The starting design was a 124-residue nanobody set against a largely helical surface of an HTH arsR-type domain-containing protein from Actinomycetes.

Target sequence: MADDLFKALADPTRRRILDELVERNGQTLFEICARLTTKHGLGLSRQAISQHLAVLEAAGLVHTRRQGRCKFHDLDTEPLEHIVTRWLRPEAPESTP

Starting nanobody: EVQLVESGGRLVRTGGSLRLSCAASGYTNGILAMGWFRQAPGKEREVVAAITRKIGTTWHADFVKGRFTISRDNAKNTVYLQMNSLKPEDTAVYYCAAYSLTSILLGVPESNYWGQGTQVTVSS

A model of the two together, with the target as the first chain:
Amino acid sequence: MADDLFKALADPTRRRILDELVERNGQTLFEICARLTTKHGLGLSRQAISQHLAVLEAAGLVHTRRQGRCKFHDLDTEPLEHIVTRWLRPEAPESTP
Amino acid sequence: EVQLVESGGRLVRTGGSLRLSCAASGYTNGILAMGWFRQAPGKEREVVAAITRKIGTTWHADFVKGRFTISRDNAKNTVYLQMNSLKPEDTAVYYCAAYSLTSILLGVPESNYWGQGTQVTVSS
Repeated sequence: MADDLFKALADPTRRRILDELVERNGQTLFEICARLTTKHGLGLSRQAISQHLAVLEAAGLVHTRRQGRCKFHDLDTEPLEHIVTRWLRPEAPESTP
Repeated sequence: EVQLVESGGRLVRTGGSLRLSCAASGYTNGILAMGWFRQAPGKEREVVAAITRKIGTTWHADFVKGRFTISRDNAKNTVYLQMNSLKPEDTAVYYCAAYSLTSILLGVPESNYWGQGTQVTVSS
């Protein structure tokens, strides 16, 4: 839902997580925590970051996949395209097959 | 950071066809949409066409509907502009642009990425 999407983007930590996934997609929780600490000095617990990832996943902005014993978090910008589409074309969409 | 490289602009005669290409590189995971703008001498830059990256929804300006078609190849991070039935009025520098998640997160539309432009000239 669009309302859930805007709520997900309102938090500065979640925006930084999304920026991190833009730079390097497909990360484990450990990697995300380590990189946020190293780059931004964020001392958030793994539990706190995991809760943020859950909010992003519920909004459709993050998807998980299991590969071997690891769970990876992938950025998905598709929900944001629905928002951008509204402002690019006020009329019915033209789609390319 | 995203880099955009346009190609394909050249001189063509009225009624001719031309295909422009724009390849994106760098941090492309955040690209939401790509599109084409044009600027003729002494005129303001104007949107020609746009396409969303994953869904593929297209938009075309009224002045090009029926003549220009935007398309994409996501495997190559490339968008194309097929330009048919060209008119002298289409003479302009055509710029590729990308709108990204970073632009949303910064809250500044001016942070869109731009190519260097490719010249299209349509002669009588």

All structures and effects described here were computed, and none was confirmed by experiment. Residues are numbered sequentially along each chain, not by an antibody scheme.

In the nanobody's CDR1, Tyr27 and Asn29 met target Glu23 and Val22, while Leu32 lay against target Thr77, Leu80 and Val84. CDR2 surrounded target Glu81 with hydrogen bonds from the Thr52 side chain and the backbones of Arg53, Lys54 and Ile55. From CDR3, Tyr99 reached target Val84, Leu101 touched target Leu75 and Leu80, and Leu105 rested on target Arg15. Each trial mutated the best design so far, called the parent, and was compared with it.

Trial 1, R53W, was expected to make little difference. Arginine and tryptophan both bonded to target Glu81 through the backbone, an interaction that needs no particular side chain. Binder Tyr99 also gained a contact with target Trp87, without evident benefit.

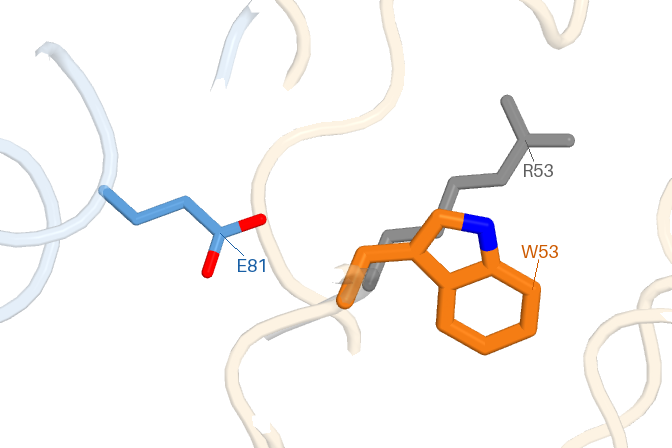
R53W beside target Glu81, with the old side chain in gray, the new one in orange and the target in blue. Throughout, dashed lines are the polar contacts of just the one model drawn; the description keeps to bonds found in a majority of the models.

In trial 2, L105I was expected neither to help nor to hurt. Both isomers packed against target Arg15, preserving the nonpolar character of this CDR3 contact. The loss of packing between binder Thr57 and target Thr85 had no apparent cost.

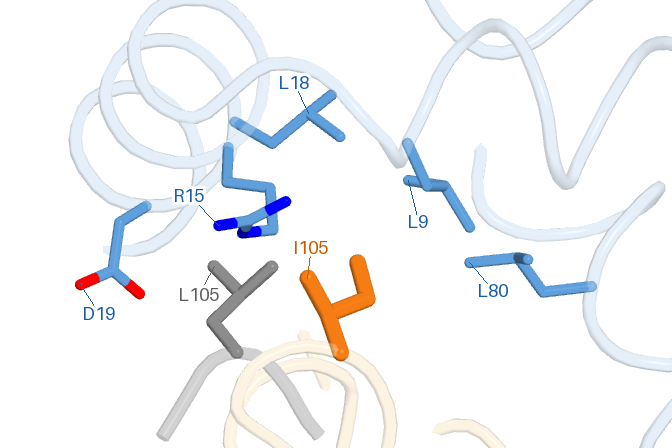
L105I with target Leu9, Arg15, Leu18, Asp19 and Leu80.

Little change was expected from T58V in trial 3. This CDR2 threonine only grazed target Arg89, so little was given up when valine made no lasting contact. The neighboring Trp59 picked up target Pro90, but the parent was retained.

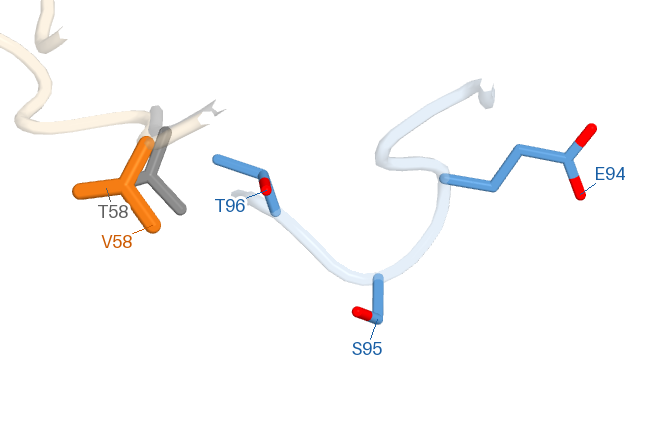
T58V with target Glu94, Ser95 and Thr96.

Trial 4 introduced T57E, with a neutral predicted effect. Glutamate kept threonine's packing against target Thr85 and added a hydrogen bond to it. However, the pose shifted, and binder Thr52 and Arg53 lost their hydrogen bonds to target Glu81. The gain and losses within CDR2 may have canceled.

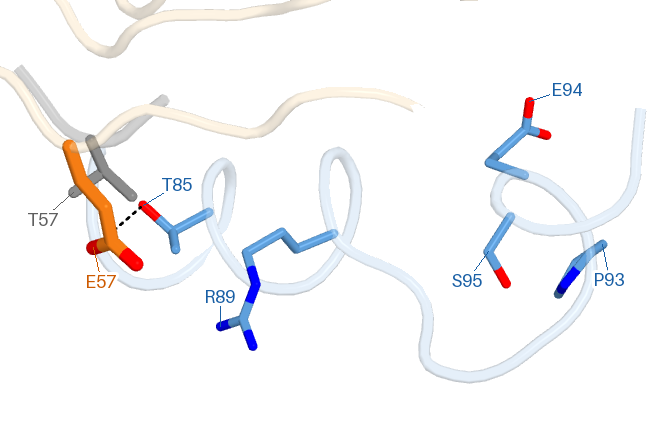
T57E with target Thr85, Arg89, Pro93, Glu94 and Ser95.

I55L, in trial 5, was expected to leave binding much as it was. Leucine reproduced isoleucine's packing against target Glu78, Glu81 and His82, along with the backbone bond to Glu81. Either branching pattern seemed to suit this stretch of helix.

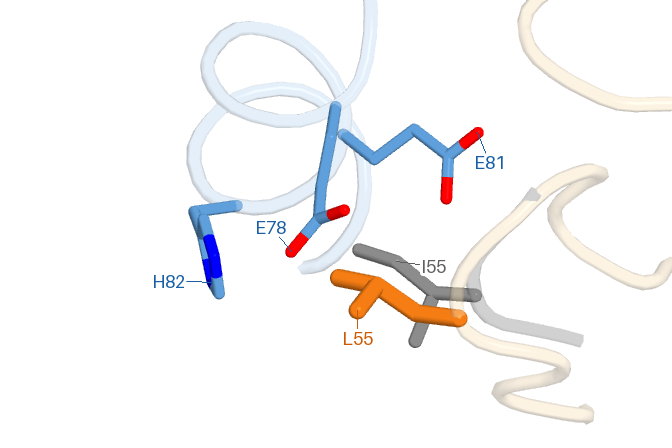
I55L beside target Glu78, Glu81 and His82.

The mutation in trial 6, L101F, was expected to hurt. Leucine had provided a nonpolar CDR3 contact with target Leu75 and Leu80. The phenylalanine variant could not be placed reliably on the target, leaving no new contacts to explain the decline, and the starting design remained the parent.

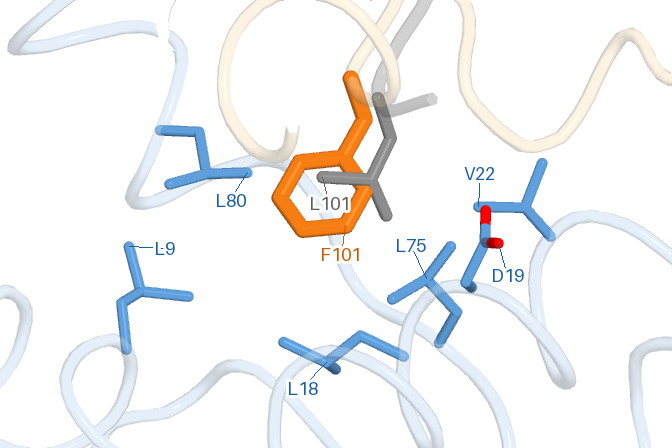
L101F with target Leu9, Leu18, Asp19, Val22, Leu75 and Leu80.

In trial 7, T102R was expected to help. The short CDR3 threonine had scarcely reached target Asp19, whereas arginine lay against target Asp19 and Val22 and formed salt bridges with Asp19 and Glu23. Its length and positive charge probably suited these acidic residues, which sit one helical turn apart. This variant became the parent.

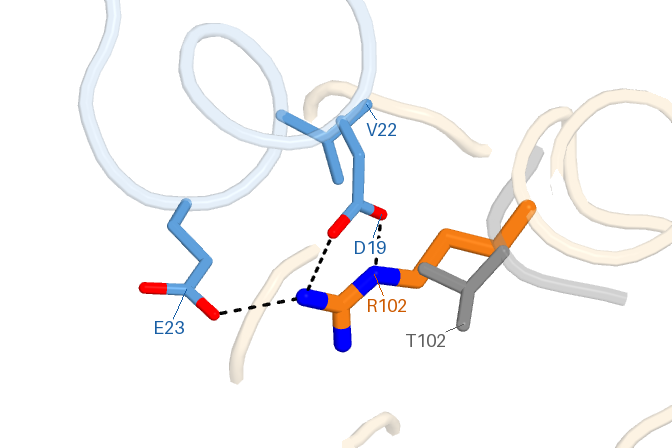
T102R beside target Asp19, Val22 and Glu23.

Trial 8, Y99F, brought no appreciable change in the prediction and was not kept. Both rings packed against target Val84, suggesting that the tyrosine hydroxyl added little.

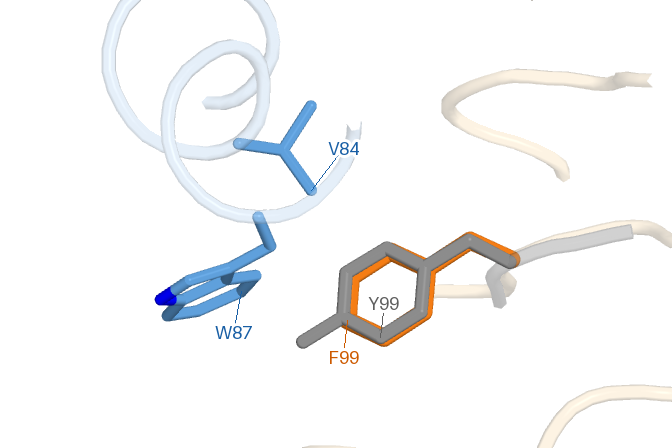
Y99F with target Val84 and Trp87.

The pair L32F/T52D in trial 9 was expected to hurt severely. Binder Leu32 had covered target Thr77, Leu80 and Val84, and binder Thr52 had bonded to target Glu81, but the variant had no dependable pose. Phenylalanine may have crowded the helix, or aspartate may have repelled Glu81. The trial could not separate these possibilities.

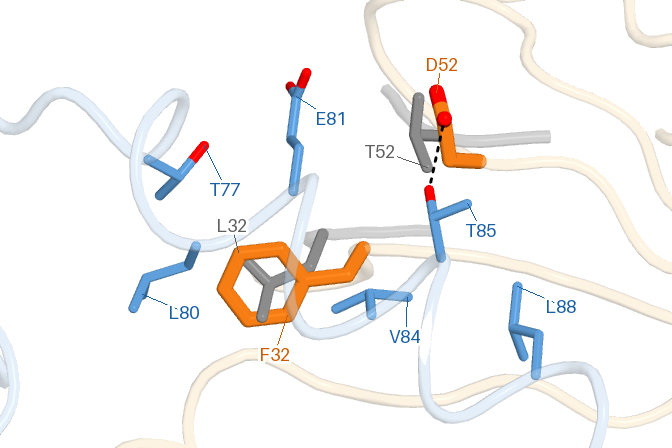
L32F/T52D with target Thr77, Leu80, Glu81, Val84, Thr85 and Leu88.

Neither benefit nor harm was expected from P109F in trial 10. Proline had no persistent target contact at this CDR3 position, and the larger phenylalanine found none either.

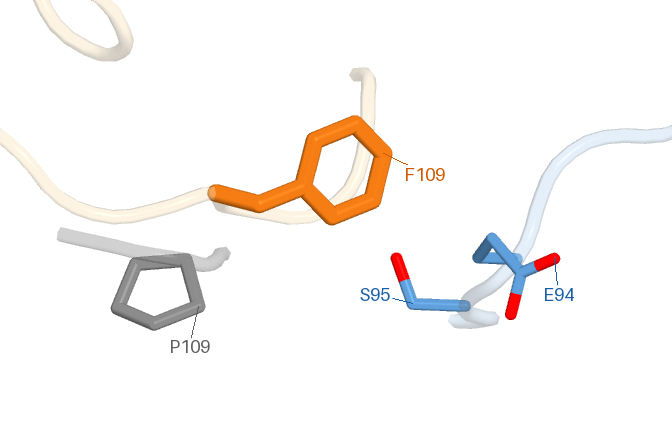
P109F with target Glu94 and Ser95.

Trial 11 combined T52H/P109A and was expected to hurt greatly. The parent's Thr52 had packed against and bonded to target Glu81, while its Pro109 had no steady partner. No trustworthy pose emerged for the variant. A bulky histidine might have disturbed the close fit around Glu81, but an effect of alanine on the shape of CDR3 could not be excluded.

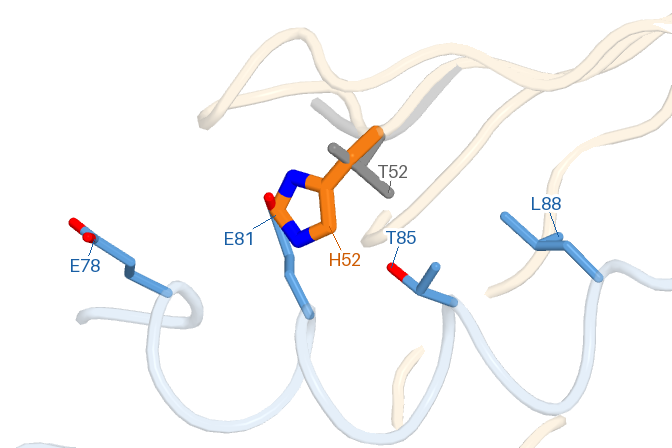
T52H, with the variant laid onto the parent's pose, beside target Glu78, Glu81, Thr85 and Leu88.

L101W, in trial 12, was expected to help. Where leucine had touched target Leu75 and Leu80, tryptophan lay against target Leu9, Arg15 and Leu18 in a shifted pose. Binder Leu32 gained target Glu81, and binder Ile104 gained target Phe6. Against this, binder Asn29 and Leu105 lost their packing with target Val22 and Leu18, respectively, and binder Arg102 approached the like charge of target Arg15.

The broad indole ring apparently found enough new surface to outweigh those costs. Since phenylalanine had fared poorly here, albeit in a parent without Arg102, aromatic bulk alone was an unlikely explanation. L101W was carried forward with T102R.

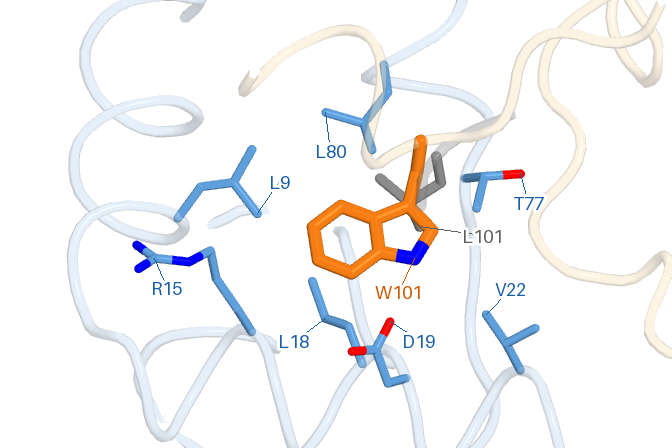
L101W with target Leu9, Arg15, Leu18, Asp19, Val22, Thr77 and Leu80.

In trial 13, K54G was expected to hurt. This CDR2 lysine had formed a salt bridge with target Asp76 and packed along target Glu78 and Glu81. Glycine kept only the backbone bond to Glu81, and binder Arg53 lost its own. Removing a long, positive side chain from an acidic patch was the likely cause, perhaps compounded by a more flexible loop.

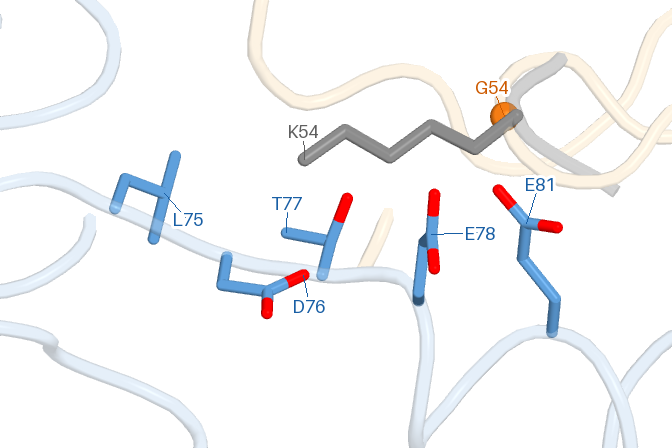
K54G beside target Leu75, Asp76, Thr77, Glu78 and Glu81.

Trial 14 paired Y99L/S111F, a combination expected to help. In this parent Tyr99 rested on target Leu88, and its replacement packed against target Val84 instead. Neither serine nor phenylalanine at binder position 111 held a steady contact. Leucine may have fitted the nonpolar helix face better, but neither CDR3 mutation was tested alone, so the gain belonged to the pair. Both entered the parent.

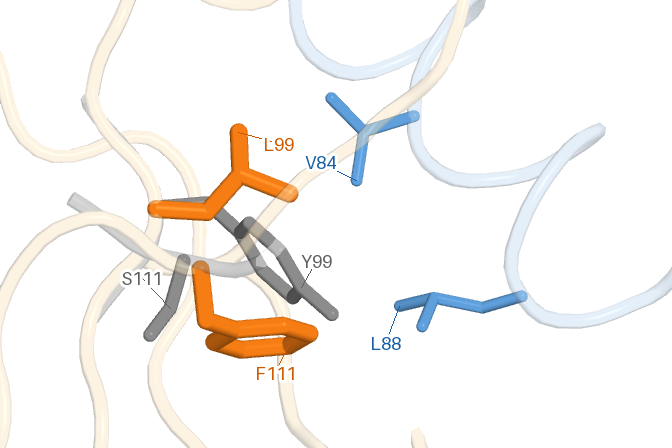
Y99L/S111F with target Val84 and Leu88.

The reversion W101L in trial 15 was expected to hurt. Tryptophan had packed against target Arg15 and Leu18 and hydrogen-bonded to target Asp19, whereas leucine reached only target Leu75. Binder Arg102 lost its salt bridge to Asp19, and binder Leu32 and Ile104 lost target Glu81 and Leu80, respectively. A new contact between binder Phe111 and target Leu88 did not compensate. Tryptophan's advantage plausibly lay in combining a broad ring with a hydrogen-bond donor, which the leucine and phenylalanine side chains lack.

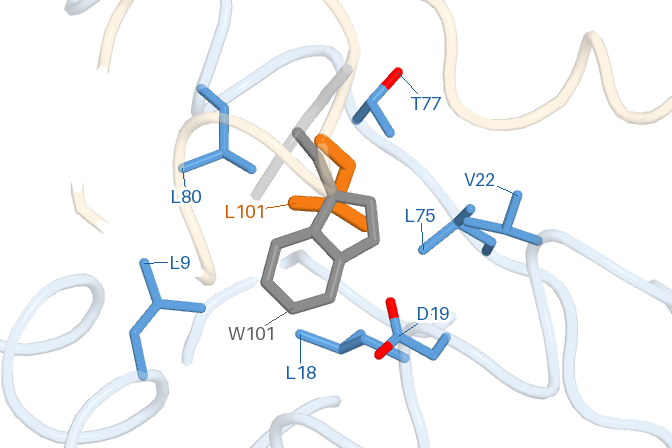
W101L with target Leu9, Leu18, Asp19, Val22, Leu75, Thr77 and Leu80.

Trial 16, L32S, was expected to hurt badly. Leucine had spanned target Thr77, Leu80, Glu81 and Val84, while serine merely brushed the latter two. Binder Trp101 gained target Thr77 but lost its bond to target Asp19, and binder Ile104 lost target Phe6. A small polar residue probably left the helix face poorly covered, with consequences reaching into CDR3.

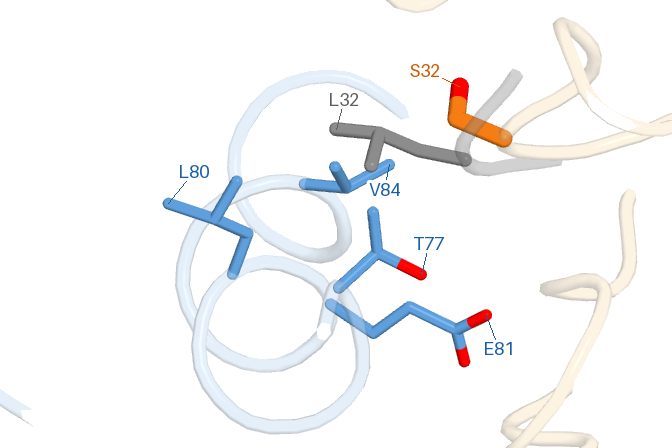
L32S beside target Thr77, Leu80, Glu81 and Val84.

The best design in the series was that of trial 14, which carried Y99L/L101W/T102R/S111F. Its interface was modeled with confidence, and together its mutations were expected to help greatly relative to the start.

Final nanobody: EVQLVESGGRLVRTGGSLRLSCAASGYTNGILAMGWFRQAPGKEREVVAAITRKIGTTWHADFVKGRFTISRDNAKNTVYLQMNSLKPEDTAVYYCAALSWRSILLGVPEFNYWGQGTQVTVSS

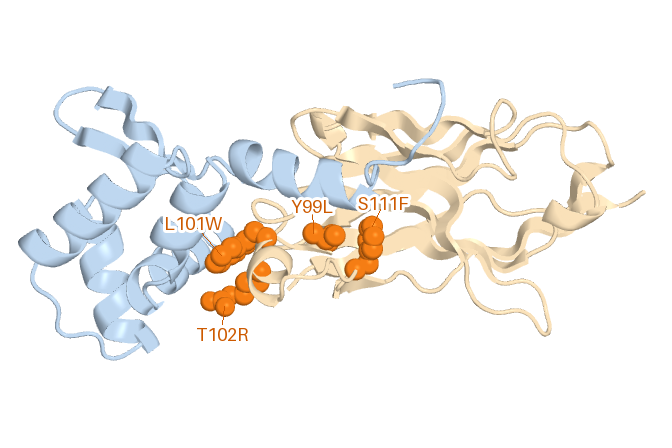
The final complex, with the target in pale blue, the binder in pale orange and the side chains of Y99L/L101W/T102R/S111F as orange spheres.

For this target, the predictions favored a binder that engaged two regions. Along the target helix containing Glu81, they favored leucine at binder position 32 for nonpolar packing, threonine at 52 amid the hydrogen bonds to Glu81, and lysine at 54 beside target Asp76. Around target Arg15, Leu18 and Asp19, they favored tryptophan at binder position 101 for packing and hydrogen bonding, and arginine at 102 for a salt bridge. Binder Leu99, favored together with Phe111, joined Ile104 and Leu105 in covering nearby nonpolar surface.

The substitutions tried singly at binder positions 53, 55, 57, 58, 105 and 109 were tolerated but offered no predicted gain. The changes to avoid were a small polar residue at 32, removal of the side chain at 54, leucine or phenylalanine at 101, and the combinations L32F/T52D and T52H/P109A.